Target, a bacterial DUF4397 domain-containing protein (possibly just one domain of it): MTITQIKVTKADNELFLIASTARGSSELLHYKSGGNKPVDVTIYPSVILAPGTYSLTMVGVNWGGPSAYEVIVTEDDTDTPYSGGSSSGSVGVDWTQTISINI

Starting antibody Fv: VH: QVQLVQSGAEVKKPGASVKVSCKASGYTSTNLYIHWVRQAPGQGLEWMGTINLNSGKTNYAQKFQGRVSMTRDTSTSTVYMELSSLRYEDTAVYYCARRLLILFGGEVIGESSALGYWGQGTLVTVSS VL: QSVLTQPASVSGSPGQSITISCTGTSSNDIGLYLVSWYQQHPGKAPKLMIYENSKRPSGVSSRFSGSKSGNTASLTISGLQAEDEADYYCFSFTSNGLRVFGGGTKLTVL

Structure prediction before any mutation:
Amino acid sequence: MTITQIKVTKADNELFLIASTARGSSELLHYKSGGNKPVDVTIYPSVILAPGTYSLTMVGVNWGGPSAYEVIVTEDDTDTPYSGGSSSGSVGVDWTQTISINI
Amino acid sequence: QVQLVQSGAEVKKPGASVKVSCKASGYTSTNLYIHWVRQAPGQGLEWMGTINLNSGKTNYAQKFQGRVSMTRDTSTSTVYMELSSLRYEDTAVYYCARRLLILFGGEVIGESSALGYWGQGTLVTVSS
Amino acid sequence: QSVLTQPASVSGSPGQSITISCTGTSSNDIGLYLVSWYQQHPGKAPKLMIYENSKRPSGVSSRFSGSKSGNTASLTISGLQAEDEADYYCFSFTSNGLRVFGGGTKLTVL
């Protein structure tokens, strides 16, 4: 019924996208970027995942200095941007976002 | 393959209402939204709102709240846009449009936010 | 008034390249997300030329390219031809989901 897609437009430096149910998780994306270069990755979850409701977790990992993350989730007729990052930061996870999606 | 066919031109007086139809074909059993966009003579494109052909769910641009009503007929795959309390500035070509489909192996796997398929346009003239 | 700003007109000679800009505001977090570009000849419906910032639909010439940096998107037409003379619109959505067209740019081929 619902058409769903996930587009990554920023991943400075590293981004994980994980889809989970009560029965386990699937890694949809592990992306590494060397900086502020344009990112253009699209995931069509229906190609990978069986129909159902999933918890989508977004994890941004910084390698030090500025970070930036941008994920656009399209579900139904709604395009929703999720953004994170900082102008300065330490090494490690500095962004997490969890949402519900239907496949 | 995807096609949107609109009703013919209309002439209306100020204060009247107009109802424009848009018949969809191709991939109509998916969760389908039809967008309405208008263009006054010599002017740019203006997004008006959407209707889901399957559920009838609507979302209107704030400018048109209270004057626009969108309905659908699932048996004919047709949506209707009605604009009431017409003014001279409502003279425009009214387009219906649909999001670009992303296909893999003949199956719809996604949709772009871009409007990939457009009807031919319906001229609505408001004059006394 | 559109929140997406385009130049009113641009011109170029056959064979040249031209670029049309589309700028959102940065002060209200009304950024450009997944920009699309439309070509419109007089009396005709708009035609999608670029989607998701830089992708071309099937059947659109590789002379058309798109890019986005910050709150500015650009449509570039290389090898300009007479049939490229048309109006061009950018389109995007805001962080709160509103859909908006740019004001449009008239391209003249001299």

The site was mostly β-strand surface, with an acidic patch at D76, D77 and D79, an exposed stretch at E70, I72 and P81, and a region around I3, Q5, K7, T42 and Y44. Binder residues are marked VH or VL and numbered sequentially along each chain; residues without a prefix belong to the target. All structures and changes in binding here were computed, and none was measured.

## Variant 1

With VH Y33L, VH R99A and VL S95D, predicted binding weakened sharply. In the parent, VH Y33 lay against D76 and D77 and hydrogen-bonded to D76, while VH R99 formed salt bridges with D77 and D79. VL S95 only grazed P81. The variant could not be placed reliably, plausibly because it gave up a ring and a positive charge at the acidic patch while adding a negative charge.

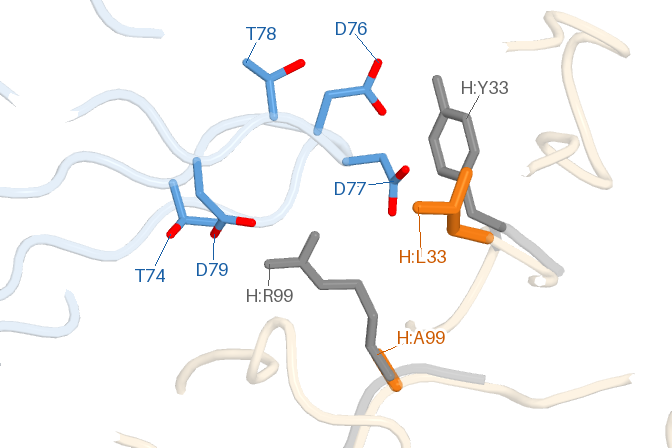
VH R99A and Y33L on the parent's pose near D76, D77 and D79, with old side chains gray, new ones orange and target residues blue. Each close-up shows one of several predicted models, with close polar atoms joined by dashes; the discussion ignores those that don't recur across predictions.

## Variant 2

The binder with VH T50I, V108I and S112L was a far weaker predicted hit than the parent. VH V108 had rested on I3, and VH T50 and S112 had brushed D77 and Q5. No dependable complex emerged. Larger hydrophobic groups may have crowded those polar neighbors, but such light contacts did not explain so large a drop.

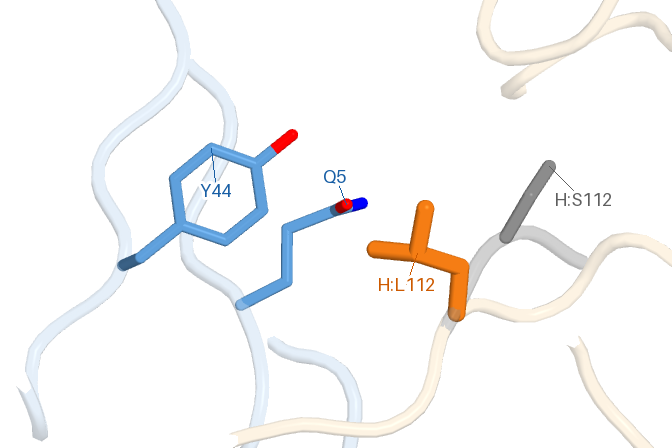
VH S112L beside target Q5 and Y44.

## Variant 3

Should VH Y33F, T50Y and R99G be adopted, the prediction was a much looser hold on the target. Phenylalanine kept the ring of VH Y33 but lacked its hydroxyl, and tyrosine added bulk beside D77. Glycine could replace neither the salt bridges of VH R99 nor its hydrogen bond to the D77 backbone, a likely cost, though the model gave no trustworthy pose to check.

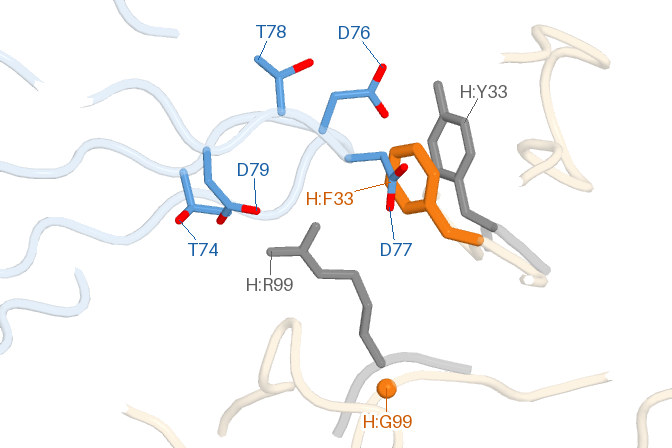
VH Y33F and R99G on the parent's pose, near target D76, D77 and D79.

## Variant 4

Next came VH Y33K, VH N52K and VL Y33I, and modelled binding worsened greatly. Lysines near D76 might look complementary, but one replaced the ring covering D76 and D77. The VL mutation removed another ring, from E70, I72 and P81. The binding mode became uncertain, suggesting that added charge could not substitute for that packing.

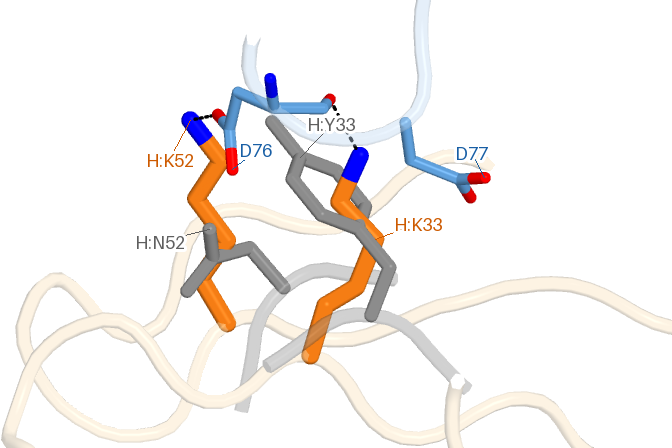
VH Y33K and N52K beside target D76 and D77.

## Variant 5

With VH E111H, VL F93N and VL R99N, computed binding fell steeply. VH E111 had contacted I3 and hydrogen-bonded to Q5 through its backbone, VL F93 had leaned on D79, and VL R99 had paired with D77. The asparagines offered neither ring nor charge, which may be why no convincing pose remained.

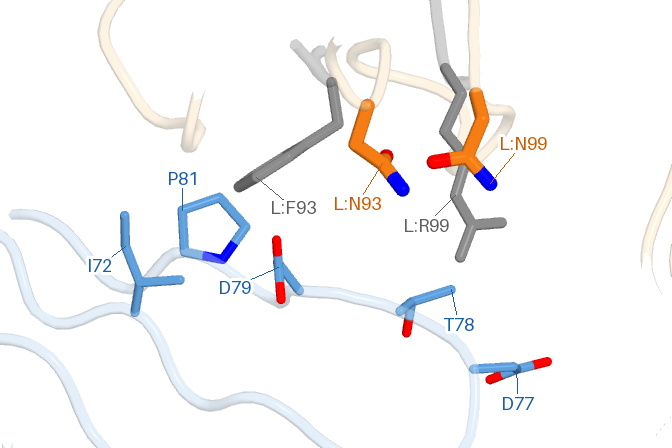
VL F93N and R99N near target I72, D77, D79 and P81.

## Variant 6

The binder carrying VH G110K, VH S112D and VL R99K was a weaker predicted hit than the parent. Where glycine had made only glancing contacts, VH K110 packed against T42 and its backbone hydrogen-bonded to Y44. VH D112 gained a salt bridge with K7, and VL K99 preserved the bonds to D77. VH I102 and I109 lost their hydrophobic contacts, while D40 came near both VL K55 and the like-charged VL E52. This mix of gains and losses did not single out a cause.

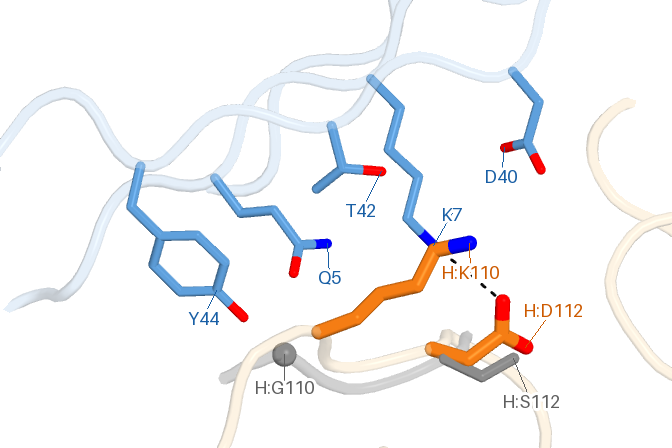
VH G110K and S112D near target K7, T42 and Y44, with the parent laid onto the variant's pose.

## Variant 7

Were VH Y33I, VH A114S and VL F93S adopted, the target was expected to be held far more weakly. VH A114 had no lasting contact, but the other mutations stripped rings from D76, D77 and D79. The placement was unreliable, perhaps because smaller side chains could not cover the same surface.

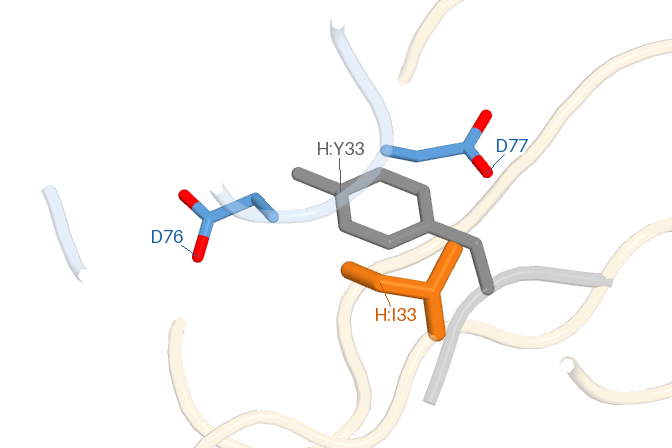
VH Y33I beside target D76 and D77.

## Variant 8

For VH R99S, G110D and E111M, the predicted consequence was much poorer binding, with no credible pose. Serine could not reproduce the salt bridges of VH R99 to D77 and D79. The other mutations altered the CDR-H3 stretch beside I3, Q5 and Y44, where losing glycine may also have restricted the backbone.

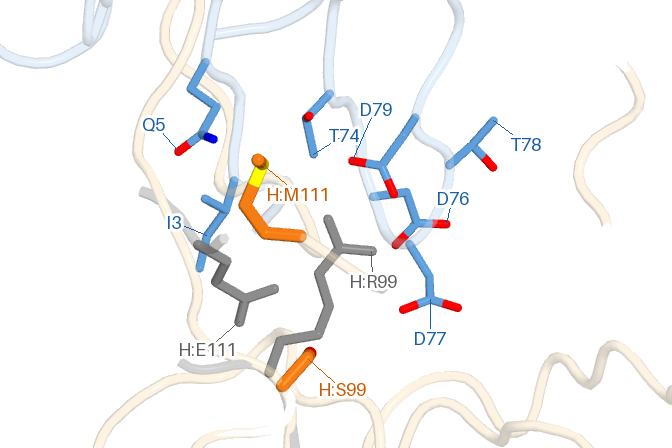
VH E111M and R99S on the parent's pose, near target I3, Q5, D77 and D79.

## Variant 9

With VH Y33W, VL I30G and VL R99K, predicted binding held about steady. Tryptophan still covered D76 and D77, although the hydrogen bond to D76 was gone. VL K99 kept the salt bridge and backbone hydrogen bond to D77, and VL position 30 made no steady contact either way. I would infer that the ring of VH Y33 mattered more than its hydroxyl. The starting design remained the parent.

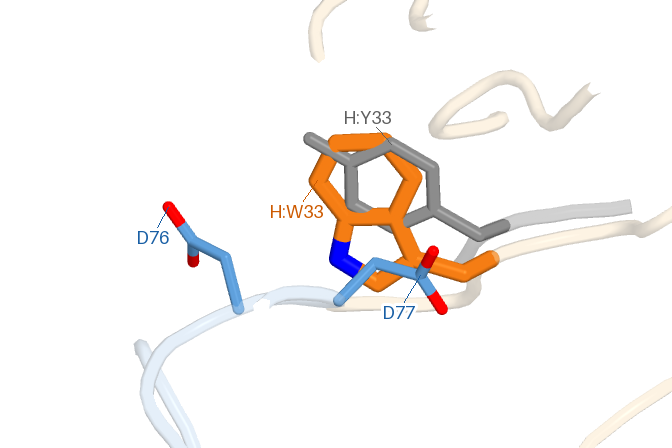
VH Y33W beside target D76 and D77.

## Variant 10

The binder with VH R99H, VH E111Q and VL F93Y was a much weaker computed hit, with no well-defined pose. The latter two mutations were modest changes beside I3, Q5 and D79. Histidine, however, is shorter than arginine and mostly uncharged at neutral pH, so it probably could not bridge D77 and D79.

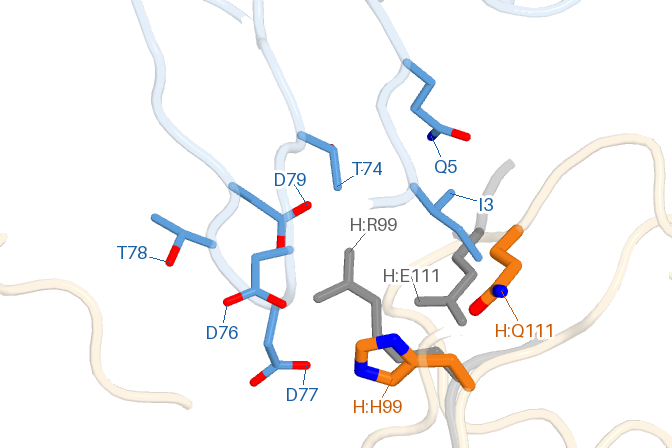
VH E111Q and R99H on the parent's pose, near target I3, Q5, D77 and D79.

## Variant 11

Should VH I102D, VH E111G and VL Y33H be introduced, the modelled grip would be far weaker. They put a charge where isoleucine had met Y44, removed a side chain beside I3, and shrank the ring over E70, I72 and P81. Any of these could have hurt, and the complex was too uncertain to tell them apart.

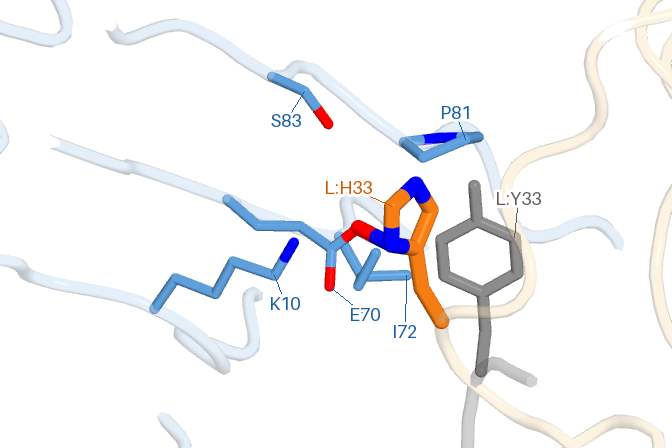
VL Y33H near target E70, I72 and P81.

## Variant 12

This time the mutations were VH I102T, VL F93Y and VL T94K, and predicted binding worsened. Threonine lost the contact with Y44, and VL Y93 only skimmed T78 and D79, where phenylalanine had packed against D79. VL position 94 still made no steady contact. The binder shifted, gaining a VL K55 salt bridge to D40 but losing contacts with V47, K7 and Q5. Looser packing was a plausible cause.

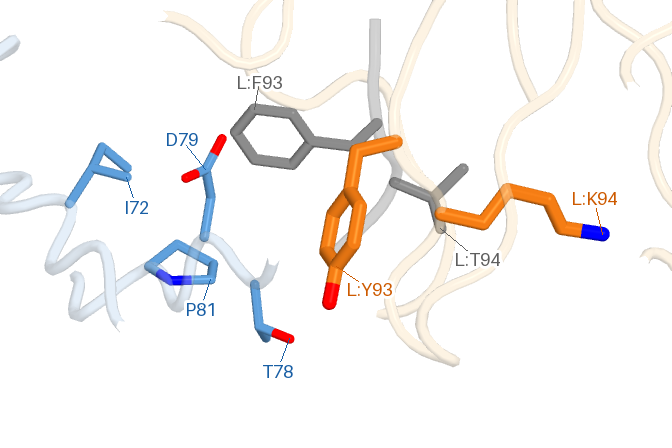
VL F93Y and T94K near target I72, T78, D79 and P81.

## Variant 13

With VL Y33R, L34W and R99K, expected binding dropped heavily and the pose was unresolved. The lysine had been tolerated in variant 9, which pointed toward the CDR-L1 pair. Arginine replaced the ring on E70, I72 and P81, and tryptophan may have been too large for the space leucine filled against K7 and I72.

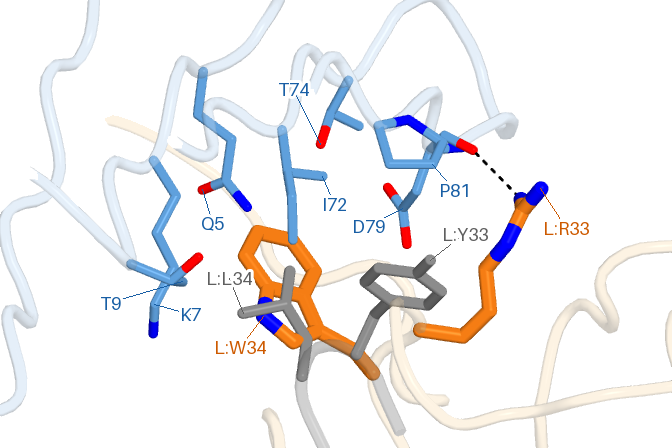
VL L34W and Y33R near target K7, I72 and P81.

## Variant 14

The binder bearing VH N52L, VH S113D and VL Y33F was a far weaker predicted hit and could not be positioned with confidence. Leucine put a nonpolar group by D76, and aspartate put a like charge by D79, both at previously marginal contacts. VL F33 retained a ring to offer I72 and P81, so the drop could not simply be blamed on its missing hydroxyl.

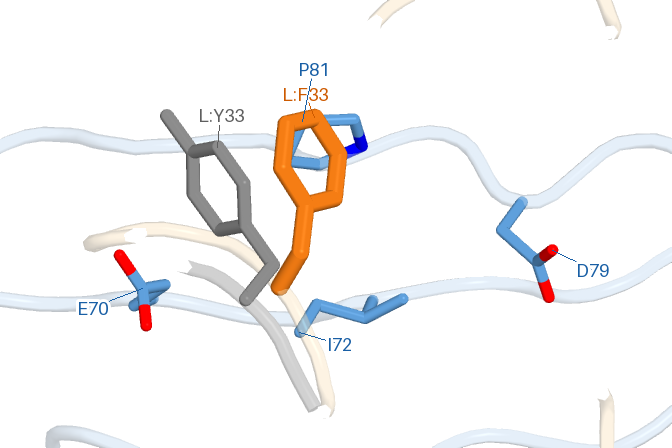
VL Y33F on the parent's pose, near target E70, I72 and P81.

## Variant 15

Were VH T30P, VH G110S and VL R99K adopted, the target was predicted to be held more tightly. Unlike glycine, VH S110 hydrogen-bonded to K7 and T42, packed against T42 and made a backbone hydrogen bond to Y44. VL K99 maintained the D77 bonds, and VH position 30 still had no steady contact.

The pose shifted, bringing D40 into a salt bridge with VL K55 and close to VL E52. VH I102 and I109 lost their packing, as in variant 6, so that loss alone need not be harmful. The small hydrogen-bonding serine was the likeliest contributor, though it was not tested alone. This variant became the parent.

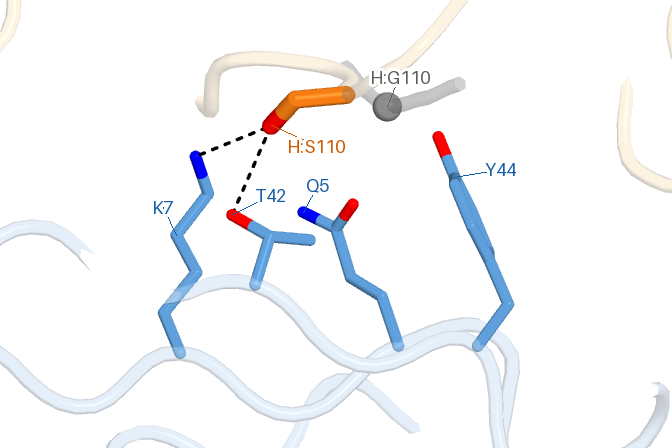
VH G110S near target K7, T42 and Y44, with the previous parent laid onto the variant's pose.

## Variant 16

On that parent, VH S55R, E107R and V108I improved modelled binding. Serine had made no steady contact, whereas VH R55 reached D76 and formed a salt bridge. VH R107 made no lasting contact, though the charge reversal may have suited this acidic target. VH I108 grazed Y44, as valine had. The new salt bridge was the most direct explanation, and all three mutations were carried forward.

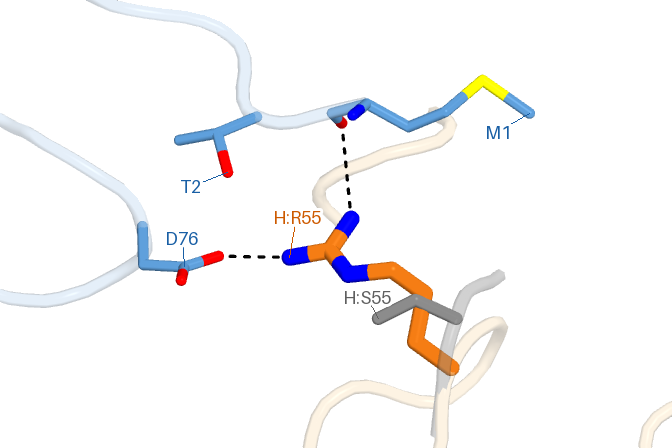
VH S55R near target M1, T2 and D76.

## Variant 17

With VH T50A, VL I30G and VL P57A, predicted binding improved over the parent. VH A50 just touched D77, like threonine before it, and neither VL position made steady contact. Nearby, VH N59 gained a hydrogen bond to D77 and VH N31 packed against D76, while VH Y33 lost its hydrogen bond to D76. Alanine may have given its neighbors room to settle, but any effect seemed indirect. These mutations were kept.

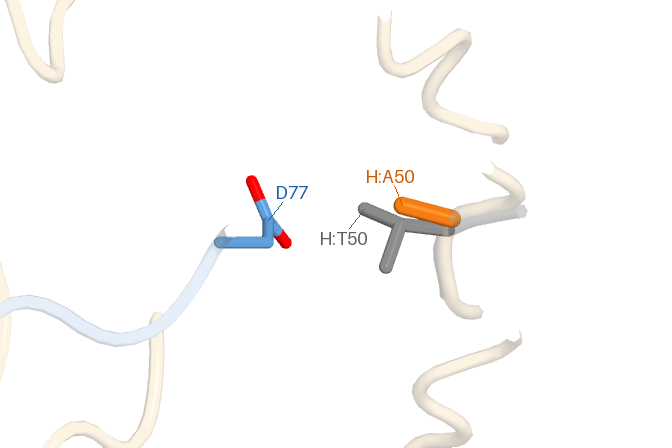
VH T50A beside target D77.

## What this target wants

Variant 17 was the best overall, with a confidently modelled interface and far better predicted binding than the start. It carried VH T30P, T50A, S55R, E107R, V108I and G110S, plus VL I30G, P57A and R99K.

Final sequence: VH: QVQLVQSGAEVKKPGASVKVSCKASGYTSPNLYIHWVRQAPGQGLEWMGAINLNRGKTNYAQKFQGRVSMTRDTSTSTVYMELSSLRYEDTAVYYCARRLLILFGGRIISESSALGYWGQGTLVTVSS VL: QSVLTQPASVSGSPGQSITISCTGTSSNDGGLYLVSWYQQHPGKAPKLMIYENSKRASGVSSRFSGSKSGNTASLTISGLQAEDEADYYCFSFTSNGLKVFGGGTKLTVL

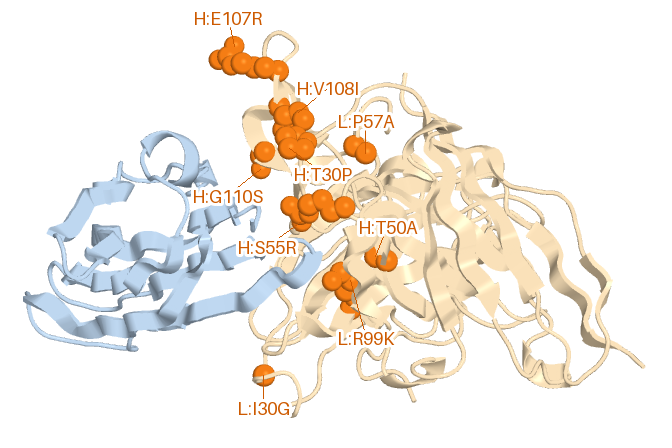
The final complex, with the target pale blue, the binder pale orange and side chains that differ from the start as orange spheres.

The predictions favored surrounding the acidic patch with positive charges and hydrogen-bond donors. VH R55 and K57 paired with D76, VH R99 with D77 and D79, and VL K99 with D77, which also bonded to VH H35 and N59. Either lysine or arginine served at VL 99, whereas every variant that replaced VH R99 fared far worse.

They also favored aromatic packing: tyrosine or tryptophan at VH 33 over D76 and D77, tyrosine at VL 33 over E70, I72 and P81, and phenylalanine at VL 93 against I72, D79 and P81. VL L34 added a hydrophobic contact with I72. Around K7, T42 and Y44, the preference was for a small polar serine at VH 110, beside the backbone hydrogen bonds of VH E111, with VL E52 pairing with K7 and VL K55 with D40.

The changes to avoid, on these predictions, were removing those rings, neutralizing either position 99, replacing VH E111, adding bulk at VH 50, and putting a charge at VH 110. Because every mutation came with others, these preferences were inferred from combinations, and none was established for a single residue.